User: The target is a polymerase nucleotidyl transferase domain-containing protein from Eubacteriales, possibly just one domain of it.

Target sequence: MPQTSNRVNEIVRQYLSALSQNGVPIQAAYLFGSQAKGTAGPYSDIDLIVISKAFKDMPQWRRWEILGDALAEVMEPIEVRGYTPEEIDQAQKQRAGFLYEILSGPETVEYRL

Starting antibody Fv: VH: QVQLQESGAEVMKPGASVKISCKATGYTLNYRAFEWMKQRPGGGLEYIGEIFPELGIIYYNEKFKGKATFTADTSSNTAYMQLSSLTSEDSAVYYCARTERGETYWGQGTTLTVSS VL: DIELTQSPATLSVTPGDSVSLSCRASQSVEGFLHWYQQKSHEPPRLLIKYASRLASGIPSRFSGSGSGTDFTLSINSVETEDFGMYFCGQKLGYPITFGGGTKLEIK

Modelled complex:
């Protein structure tokens, strides 16, 4: 049963579309935090992880710039983080740490493109 | 909606040092780099490097290591670039830039002239 | 460093002509290629971001295409205000690099 509102899903897809229009290939995205759990208040941020092979060998501050540029197309506050597929695979194999806890969370919502 | 104001033109002697400032105003975001570029007369743009003031992260293009030094003051949203051991090769226009919300904002440029 | 080669170096045209400018990268920059316009005694300004997206306030006669290593900036029906320098720049690899520029001048 989705705990995420139709509005939040629409905003996430609009953001991912904007990011893709900038030529960023998206392998997957994950919604987490209060929006995924259904505990969000009216001012809660949207917490999102984006998986892209384009981030390979890219420092975090360049990833933030790219991800932030796509926010110009969305009116809602999104807290977005970017990872490579390899970083996701490594986190899952290690079965520990912040990223693993998000990915294994039962309320985490996955978006495939 | 973001403006970058650079310090004024400088005329310097060889061997001296100069410090160029770049102040960002308007509706700025946190965690964005100040980027620095050099442009010689009739030439293209060269990337010198960048600083993320809030994180203390600095990247120098290897070509400019030892020549350029970046600092910043987060409370005034101002970045600084010091150029040391000046030679005539350093005569150029120097730009700072920031990319925010998919737009790149450029300072007006600081003309540096190094002459004996 | 990723080298960007722009061609031609100079392009002489009459207002109303349509033109294309080339930027070629020494290795793939994917879609992380941006175009800048610079008029005399002015700072550069962002024209095209991410190969094909118009920056804010840029007229629709400008367009960009390409990915990987080959990129094109097109100007449909050049206006007198369009004369000046055009640079491509990549932000995938470090250091960030720029092409040598194409001068668009009146014939």
């Amino acid at each position: 049963m989705p705990q995420t509102s139709n509005r939040v899903n629409e905003i996430v897809r609009q953001y991912l579309s904007a990011l893709s229009q900038n030529g960023v290939p998206i392998q997957a995205a994950y919604l987490f935090g209060s929006q995924a759990k259904g505990t969000a208040g009216p001012y809660s941020d949207i917490d999102l992880i984006v998986i892209s092979k384009a981030f390979k060998d890219m420092p975090q501050w360049r990833r933030w710039e790219i991800l932030g540029d796509a926010l110009a197309e969305v009116m809602e506050p999104i807290e977005v983080r970017g990872y490579t597929p390899e970083e996701i695979d490594q986190a899952q194999k290690q079965r520990a740490g912040f990223l693993y806890e998000i990915l294994s969370g039962p309320e985490t919502v996955e978006y495939r493109l | 909606q973001v403006q970058l104001q650079e310090s004024g033109a400088e005329v310097m002697k060889p061997g001296a040092s100069v410090k160029i400032s770049c102040k960002a105003t308007g509706y700025t975001l946190n965690y964005r780099a100040f980027e620095w570029m050099k442009q010689r007369p009739g030439g293209g743009l060269e990337y010198i490097g960048e600083i993320f003031p809030e994180l203390g992260i600095i990247y120098y293009n290897e070509k400019f290591k030892g020549k350029a030094t970046f600092t910043a003051d987060t409370s005034s949203n101002t970045a600084y670039m010091q150029l040391s051991s000046l030679t005539s090769e350093d005569s150029a226009v120097y730009y700072c830039a920031r990319t925010e919300r998919g737009e790149t904002y450029w300072g007006q440029g600081t003309t540096l002239t190094v002459s004996s | 460093d990723i080298e960007l080669t722009q061609s031609p170096a100079t392009l002489s045209v009459t207002p109303g002509d349509s033109v294309s400018l080339s930027c070629r990268a020494s290795q793939s920059v994917e879609g992380f290629l941006h175009w800048y316009q610079q008029k005399s005694h002015e700072p550069p300004r962002l024209l095209i971001k991410y190969a094909s997206r118009l920056a804010s306030g840029i007229p629709s006669r400008f367009s960009g295409s390409g990915s990987g290593t080959d990129f094109t900036l097109s100007i449909n029906s050049v206006e007198t205000e369009d004369f000046g320098m055009y640079f491509c720049g990549q932000k995938l690899g470090y250091p960030i690099t720029f092409g040598g520029g194409t001068k668009l001048e009146i014939k």

Where is the site?

Reply: It spans helical residues, including Q21, N22, A54, W61, R62, E65, I66, D69, A72 and E73, and loop residues such as P25, M58 and P59. Numbering is sequential along each chain, and residues without a chain label are the target's. Structures and outcomes here are all computed, with no antibody made or measured. Each step is compared with the reference, the best design so far.

User: The first step pairs heavy-chain F52V with light-chain Y50L. The phenylalanine rests on W61, while the tyrosine lies against N22 and hydrogen-bonds to D69. What happens?

Reply: Predicted binding is weaker, and the antibody cannot be placed reliably. Losing either ring, or the tyrosine's hydroxyl, could be responsible.

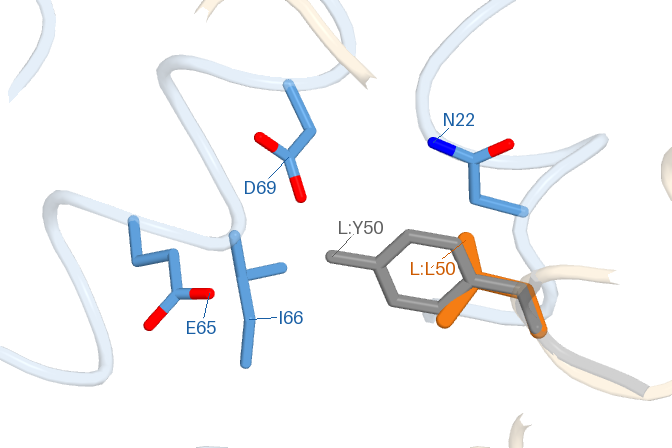
Light-chain Y50L, overlaid on the earlier pose, with the old side chain gray, the new orange and target N22, E65, I66 and D69 blue. Only one of the repeated predictions is pictured each time, with dashes for its possible hydrogen bonds; the description keeps to bonds found in a majority of the models.

User: What about heavy-chain Y31F with light-chain K91R? The tyrosine grazes W64; the lysine forms a salt bridge with E65, close to R62.

Reply: The pair is predicted to be very damaging, leaving no trustworthy pose. A bulkier cation may fit poorly beside R62, though the lost hydroxyl could also matter.

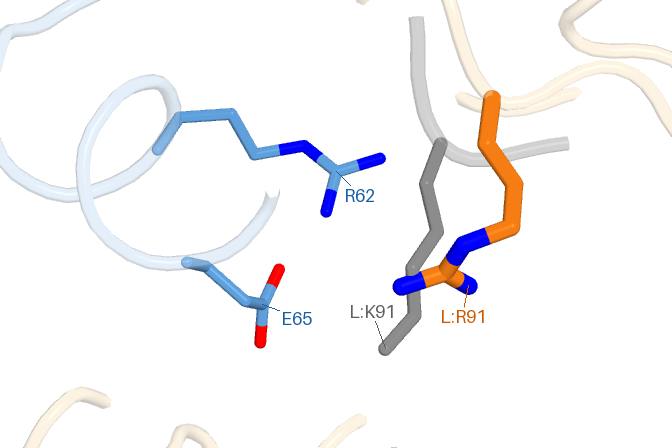
Light-chain K91R near target R62 and E65.

User: Next are heavy-chain E50R and F52Y. Both old residues contact W61, and the glutamate also pairs with R62.

Reply: This comes out far behind in the prediction, with an uncertain pose. Putting a positive charge opposite R62 plausibly causes repulsion, but the tyrosine's share is unknown.

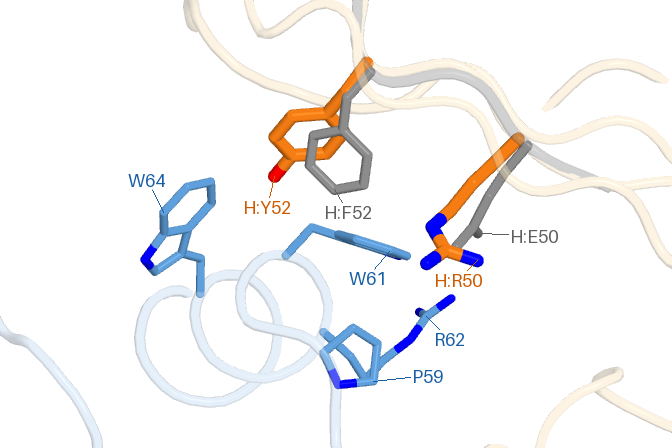
Heavy-chain F52Y and E50R, overlaid on the earlier pose, near target W61, R62 and W64.

User: And heavy-chain Y59V with R101Y? The tyrosine has no steady contact, and the arginine only brushes G68, D69 and A72.

Reply: Predicted binding is stronger, so both swaps enter the reference. The valine meets W61, and the new tyrosine covers L71 and A72. Heavy-chain R32 gains contacts with E65 and D69, while heavy-chain E50 and T99 lose hydrogen bonds. Better nonpolar packing, from either swap, may explain the gain.

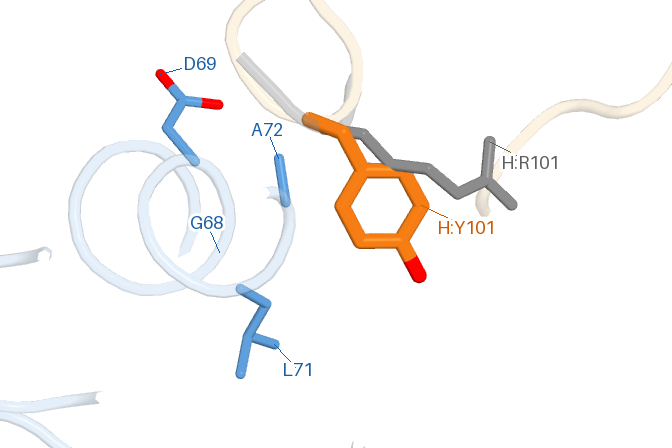
Heavy-chain R101Y near target G68, D69, L71 and A72.

User: Heavy-chain G102 hydrogen-bonds to D69 through its backbone. How does G102R fare?

Reply: It is less likely to bind, by the model. The arginine trades that bond for a salt bridge with E73, and light-chain K49 pairs with D69. These contacts don't explain the decline.

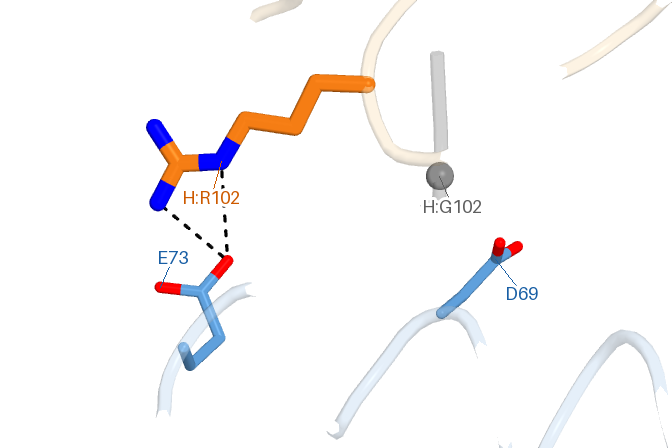
Heavy-chain G102R near target D69 and E73.

User: And heavy-chain G102L, replacing that same D69-bonding glycine?

Reply: It is predicted to be tolerated, with essentially no change, so glycine stays. Leucine skims E73, and light-chain K49 again pairs with D69. The backbone bond disappears here too, suggesting that arginine's problem is its charge or length.

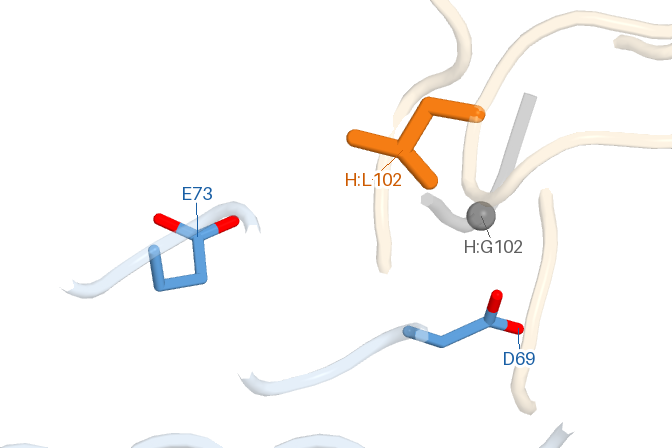
Heavy-chain G102L near target D69 and E73.

User: Now take heavy-chain R32Y with light-chain I96E. The arginine lies along E65 and pairs with D69; the isoleucine just reaches R62.

Reply: Predicted binding is much weaker, and no dependable pose emerges. Removing a cation and adding an anion may suit the acidic E65 and D69 poorly.

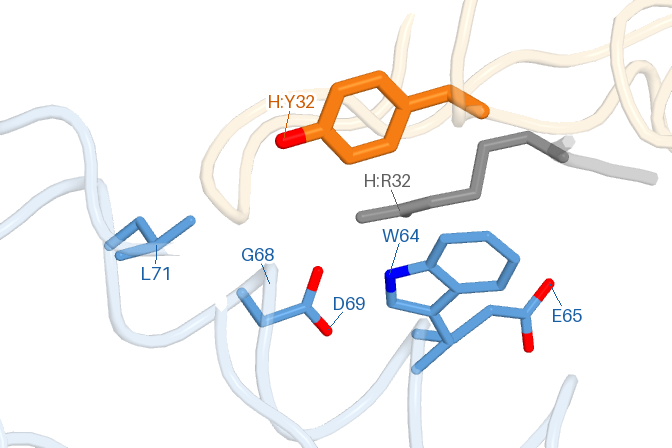
Heavy-chain R32Y near target W64, E65 and D69.

User: What of heavy-chain R32K with L55V? That arginine contacts E65 and D69, and the leucine leans on W64.

Reply: Together they are predicted to be very harmful. Lysine only grazes E65, valine loses W64, and light-chain E30 leaves A54. Both replacements are shorter, so lost reach is a possible cause.

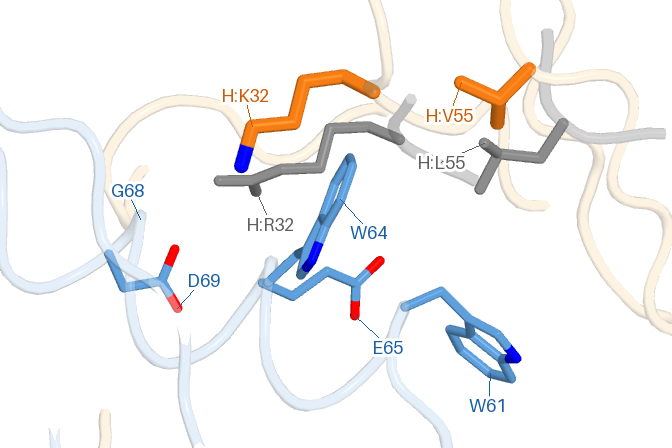
Heavy-chain R32K and L55V near target W64, E65 and D69.

User: Heavy-chain F52 rests on W61. What does F52W do?

Reply: It comes out ahead in the prediction and joins the reference. Tryptophan spans both W61 and E65, so its broader ring probably buries more surface. Heavy-chain R32 loses E65 and D69, suggesting those contacts are dispensable here.

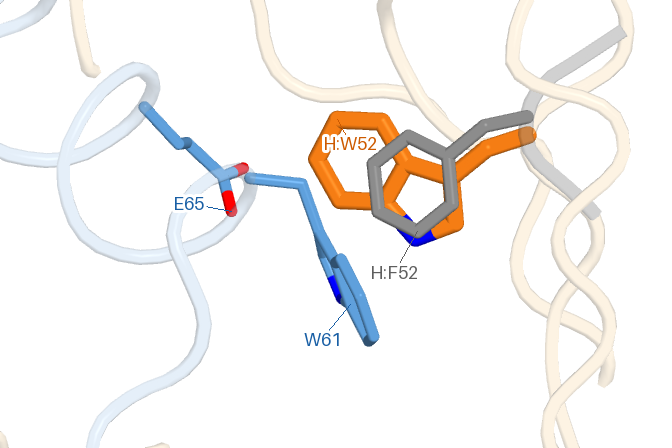
Heavy-chain F52W near target W61 and E65.

User: How about heavy-chain G102N with light-chain Y50N? Both old residues hydrogen-bond to D69, and the tyrosine also lies against N22.

Reply: The variant is far less likely to bind, by the model, and its pose is unresolved. Since leucine is tolerated at heavy-chain 102, I suspect the missing tyrosine ring, though neither swap is isolated.

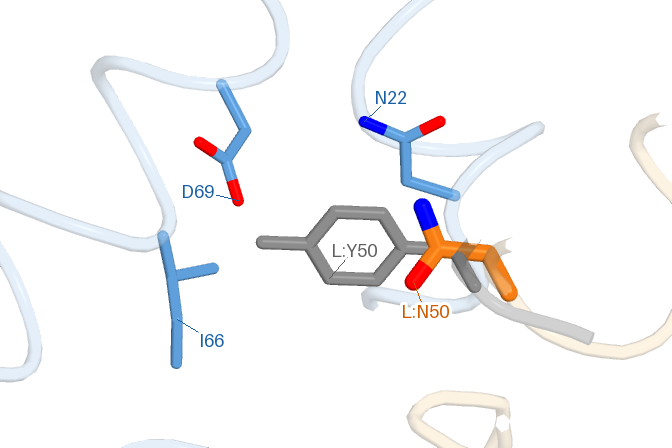
Light-chain Y50N near target N22, I66 and D69.

User: The next step combines heavy-chain W52F and Y101R. The tryptophan covers W61 and E65, and the tyrosine covers A72.

Reply: These reversions come out far behind in the prediction. Phenylalanine keeps only W61, and arginine makes faint contact with D69 and A72. The size of the drop hints that both larger rings contribute.

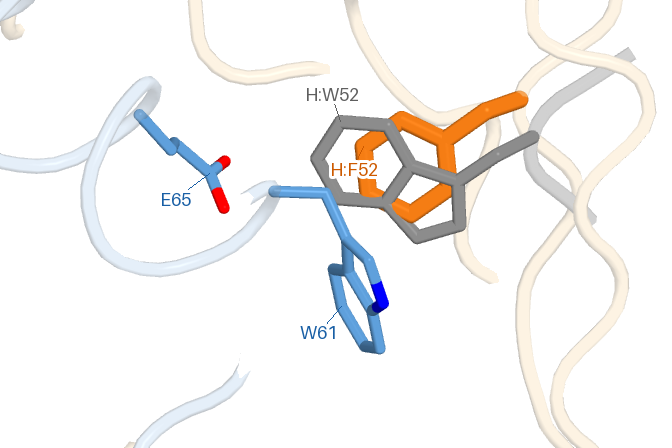
Heavy-chain W52F near target W61 and E65.

User: And light-chain F32I with L92I? The phenylalanine sits against V24, A54 and I66; the leucine brushes M58 and R62.

Reply: The pair is predicted to be advantageous and is carried into the reference. Both isoleucines touch A54 and M58 lightly, and the first also skims I66. Heavy-chain E35 and E50 gain salt bridges with R62, and light-chain E30 reaches P25, although light-chain K91 and Y94 each lose an R62 contact. Less bulk may let the antibody settle better.

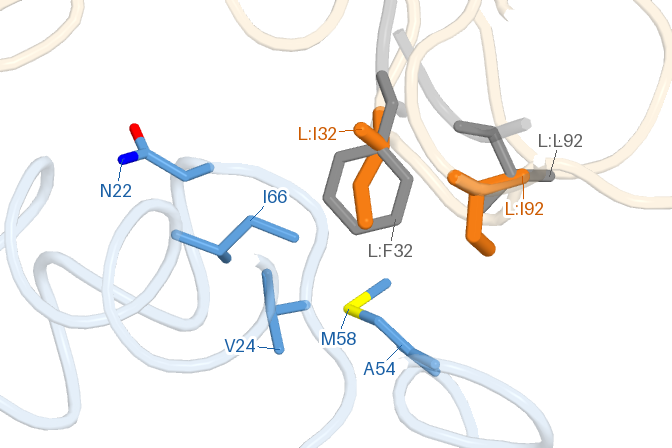
Light-chain F32I and L92I near target V24, A54, M58 and I66.

User: What about light-chain I32F with P95T? The isoleucine grazes A54, M58 and I66, and the proline has no steady contact.

Reply: Predicted binding is weaker. Phenylalanine presses against those residues and V24, while threonine stays uninvolved. Some heavy-chain contacts appear, but heavy-chain E35 loses R62, heavy-chain W52 loses E65 and light-chain E30 loses P25. The ring may shift the fit, or the proline may help shape its loop.

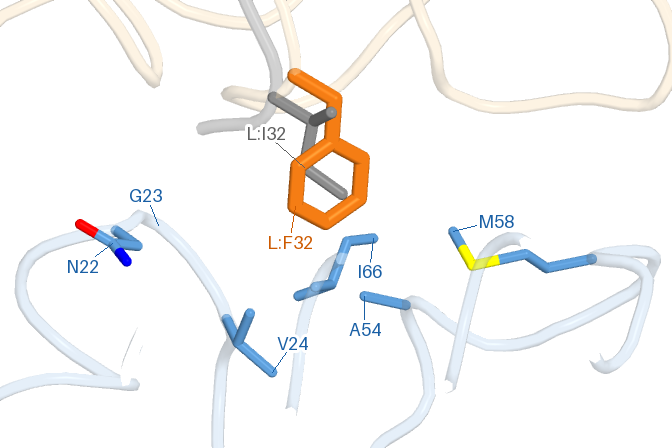
Light-chain I32F near target V24, A54, M58 and I66.

User: Suppose light-chain I32F accompanies G93Y, replacing that lightly touching isoleucine and a glycine with no steady contact?

Reply: That is predicted to be severely damaging. Phenylalanine meets V24, A54 and I66, but tyrosine finds no lasting partner. Light-chain E30 loses P25 and K53, and light-chain G31 loses its backbone bond to G23, suggesting that added bulk displaces this loop.

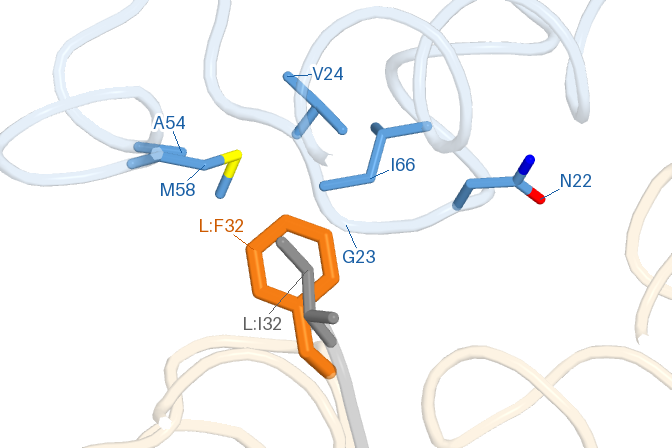
Light-chain I32F near target G23, V24, A54 and I66.

User: And light-chain G93Y alone, at that non-contacting glycine?

Reply: It comes out behind in the prediction, though less so than with the phenylalanine. Tyrosine only brushes K56 and D57, and light-chain Y94 gains contact with R62. The contacts offer no explanation; perhaps the loop needs glycine's flexibility.

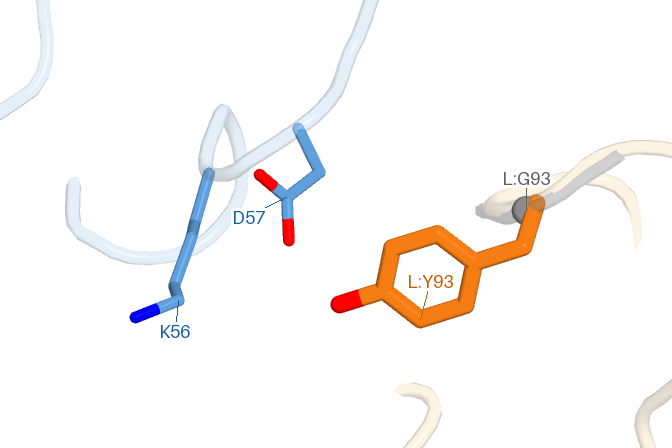
Light-chain G93Y near target K56 and D57.

User: How does heavy-chain I57L fare with light-chain I32F? The first isoleucine rests on W61; the second skims A54, M58 and I66.

Reply: The combination is predicted to be harmful. Leucine keeps W61 and phenylalanine fills its patch, but heavy-chain E35 loses R62 and light-chain E30 loses P25 and K53. Each return of this ring costs the P25 contact, making it the likelier cause.

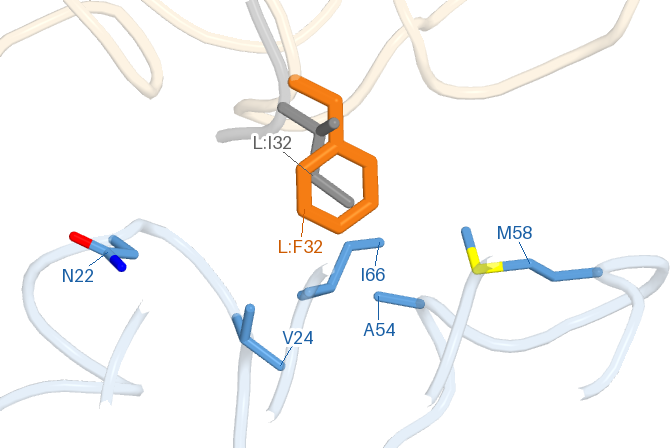
Light-chain I32F near target V24, A54, M58 and I66.

User: What about light-chain G93Y with P95T, where neither old residue contacts the target steadily?

Reply: It is less likely to bind, by the model. Tyrosine now lies against D57 and bonds to R62 through its backbone, while threonine finds no partner. Heavy-chain E35 loses R62, and light-chain R53 loses packing with E73. Replacing glycine and proline may reshape the loop unfavorably.

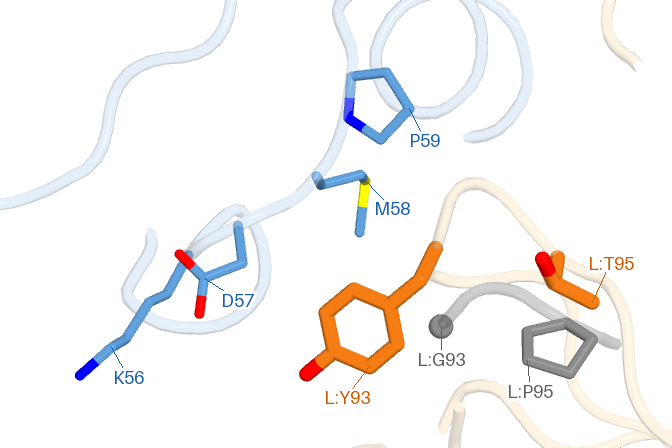
Light-chain G93Y and P95T near target K56, D57, M58 and P59.

User: Which design is best overall, and what does this target want?

Reply: The best carries heavy-chain F52W, Y59V and R101Y, plus light-chain F32I and L92I. Its predicted binding is much stronger than the start's, and its modelled interface is confident.

Final sequence: VH: QVQLQESGAEVMKPGASVKISCKATGYTLNYRAFEWMKQRPGGGLEYIGEIWPELGIIVYNEKFKGKATFTADTSSNTAYMQLSSLTSEDSAVYYCARTEYGETYWGQGTTLTVSS VL: DIELTQSPATLSVTPGDSVSLSCRASQSVEGILHWYQQKSHEPPRLLIKYASRLASGIPSRFSGSGSGTDFTLSINSVETEDFGMYFCGQKIGYPITFGGGTKLEIK

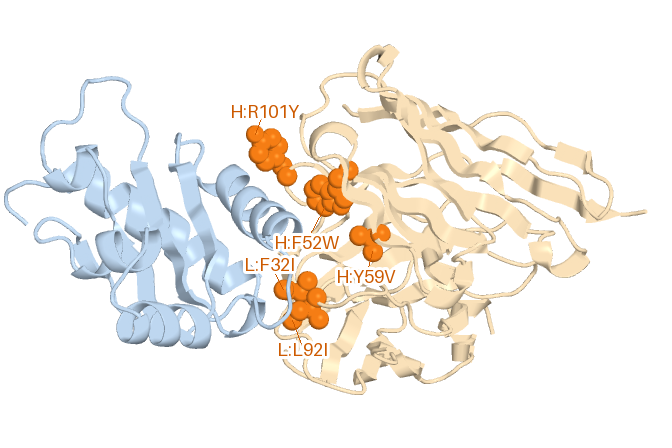
The final complex, with the target pale blue, the antibody pale orange and changed side chains as orange spheres.

The predictions favor broad rings on the helical surface: heavy-chain W52 over W61 and E65, the only gain traced to a single swap, heavy-chain Y101 over A72, and light-chain Y50 at N22 and D69. Heavy-chain I57 adds nonpolar contact with W61, and light-chain Y94 hydrogen-bonds to W61 and R62.

They also favor matched charges: acidic heavy-chain E35 and E50 facing R62, basic light-chain K91 facing E65, and light-chain R53 facing E73. Isoleucines at light-chain 32 and 92 seem to let light-chain E30 and G31 sit against the loop at G23 and P25.

They disfavor arginine at heavy-chain 102, tyrosine at light-chain 93 and, on evidence from paired swaps only, phenylalanine at light-chain 32, a positive charge at heavy-chain 50, or replacing heavy-chain R32 or light-chain Y50.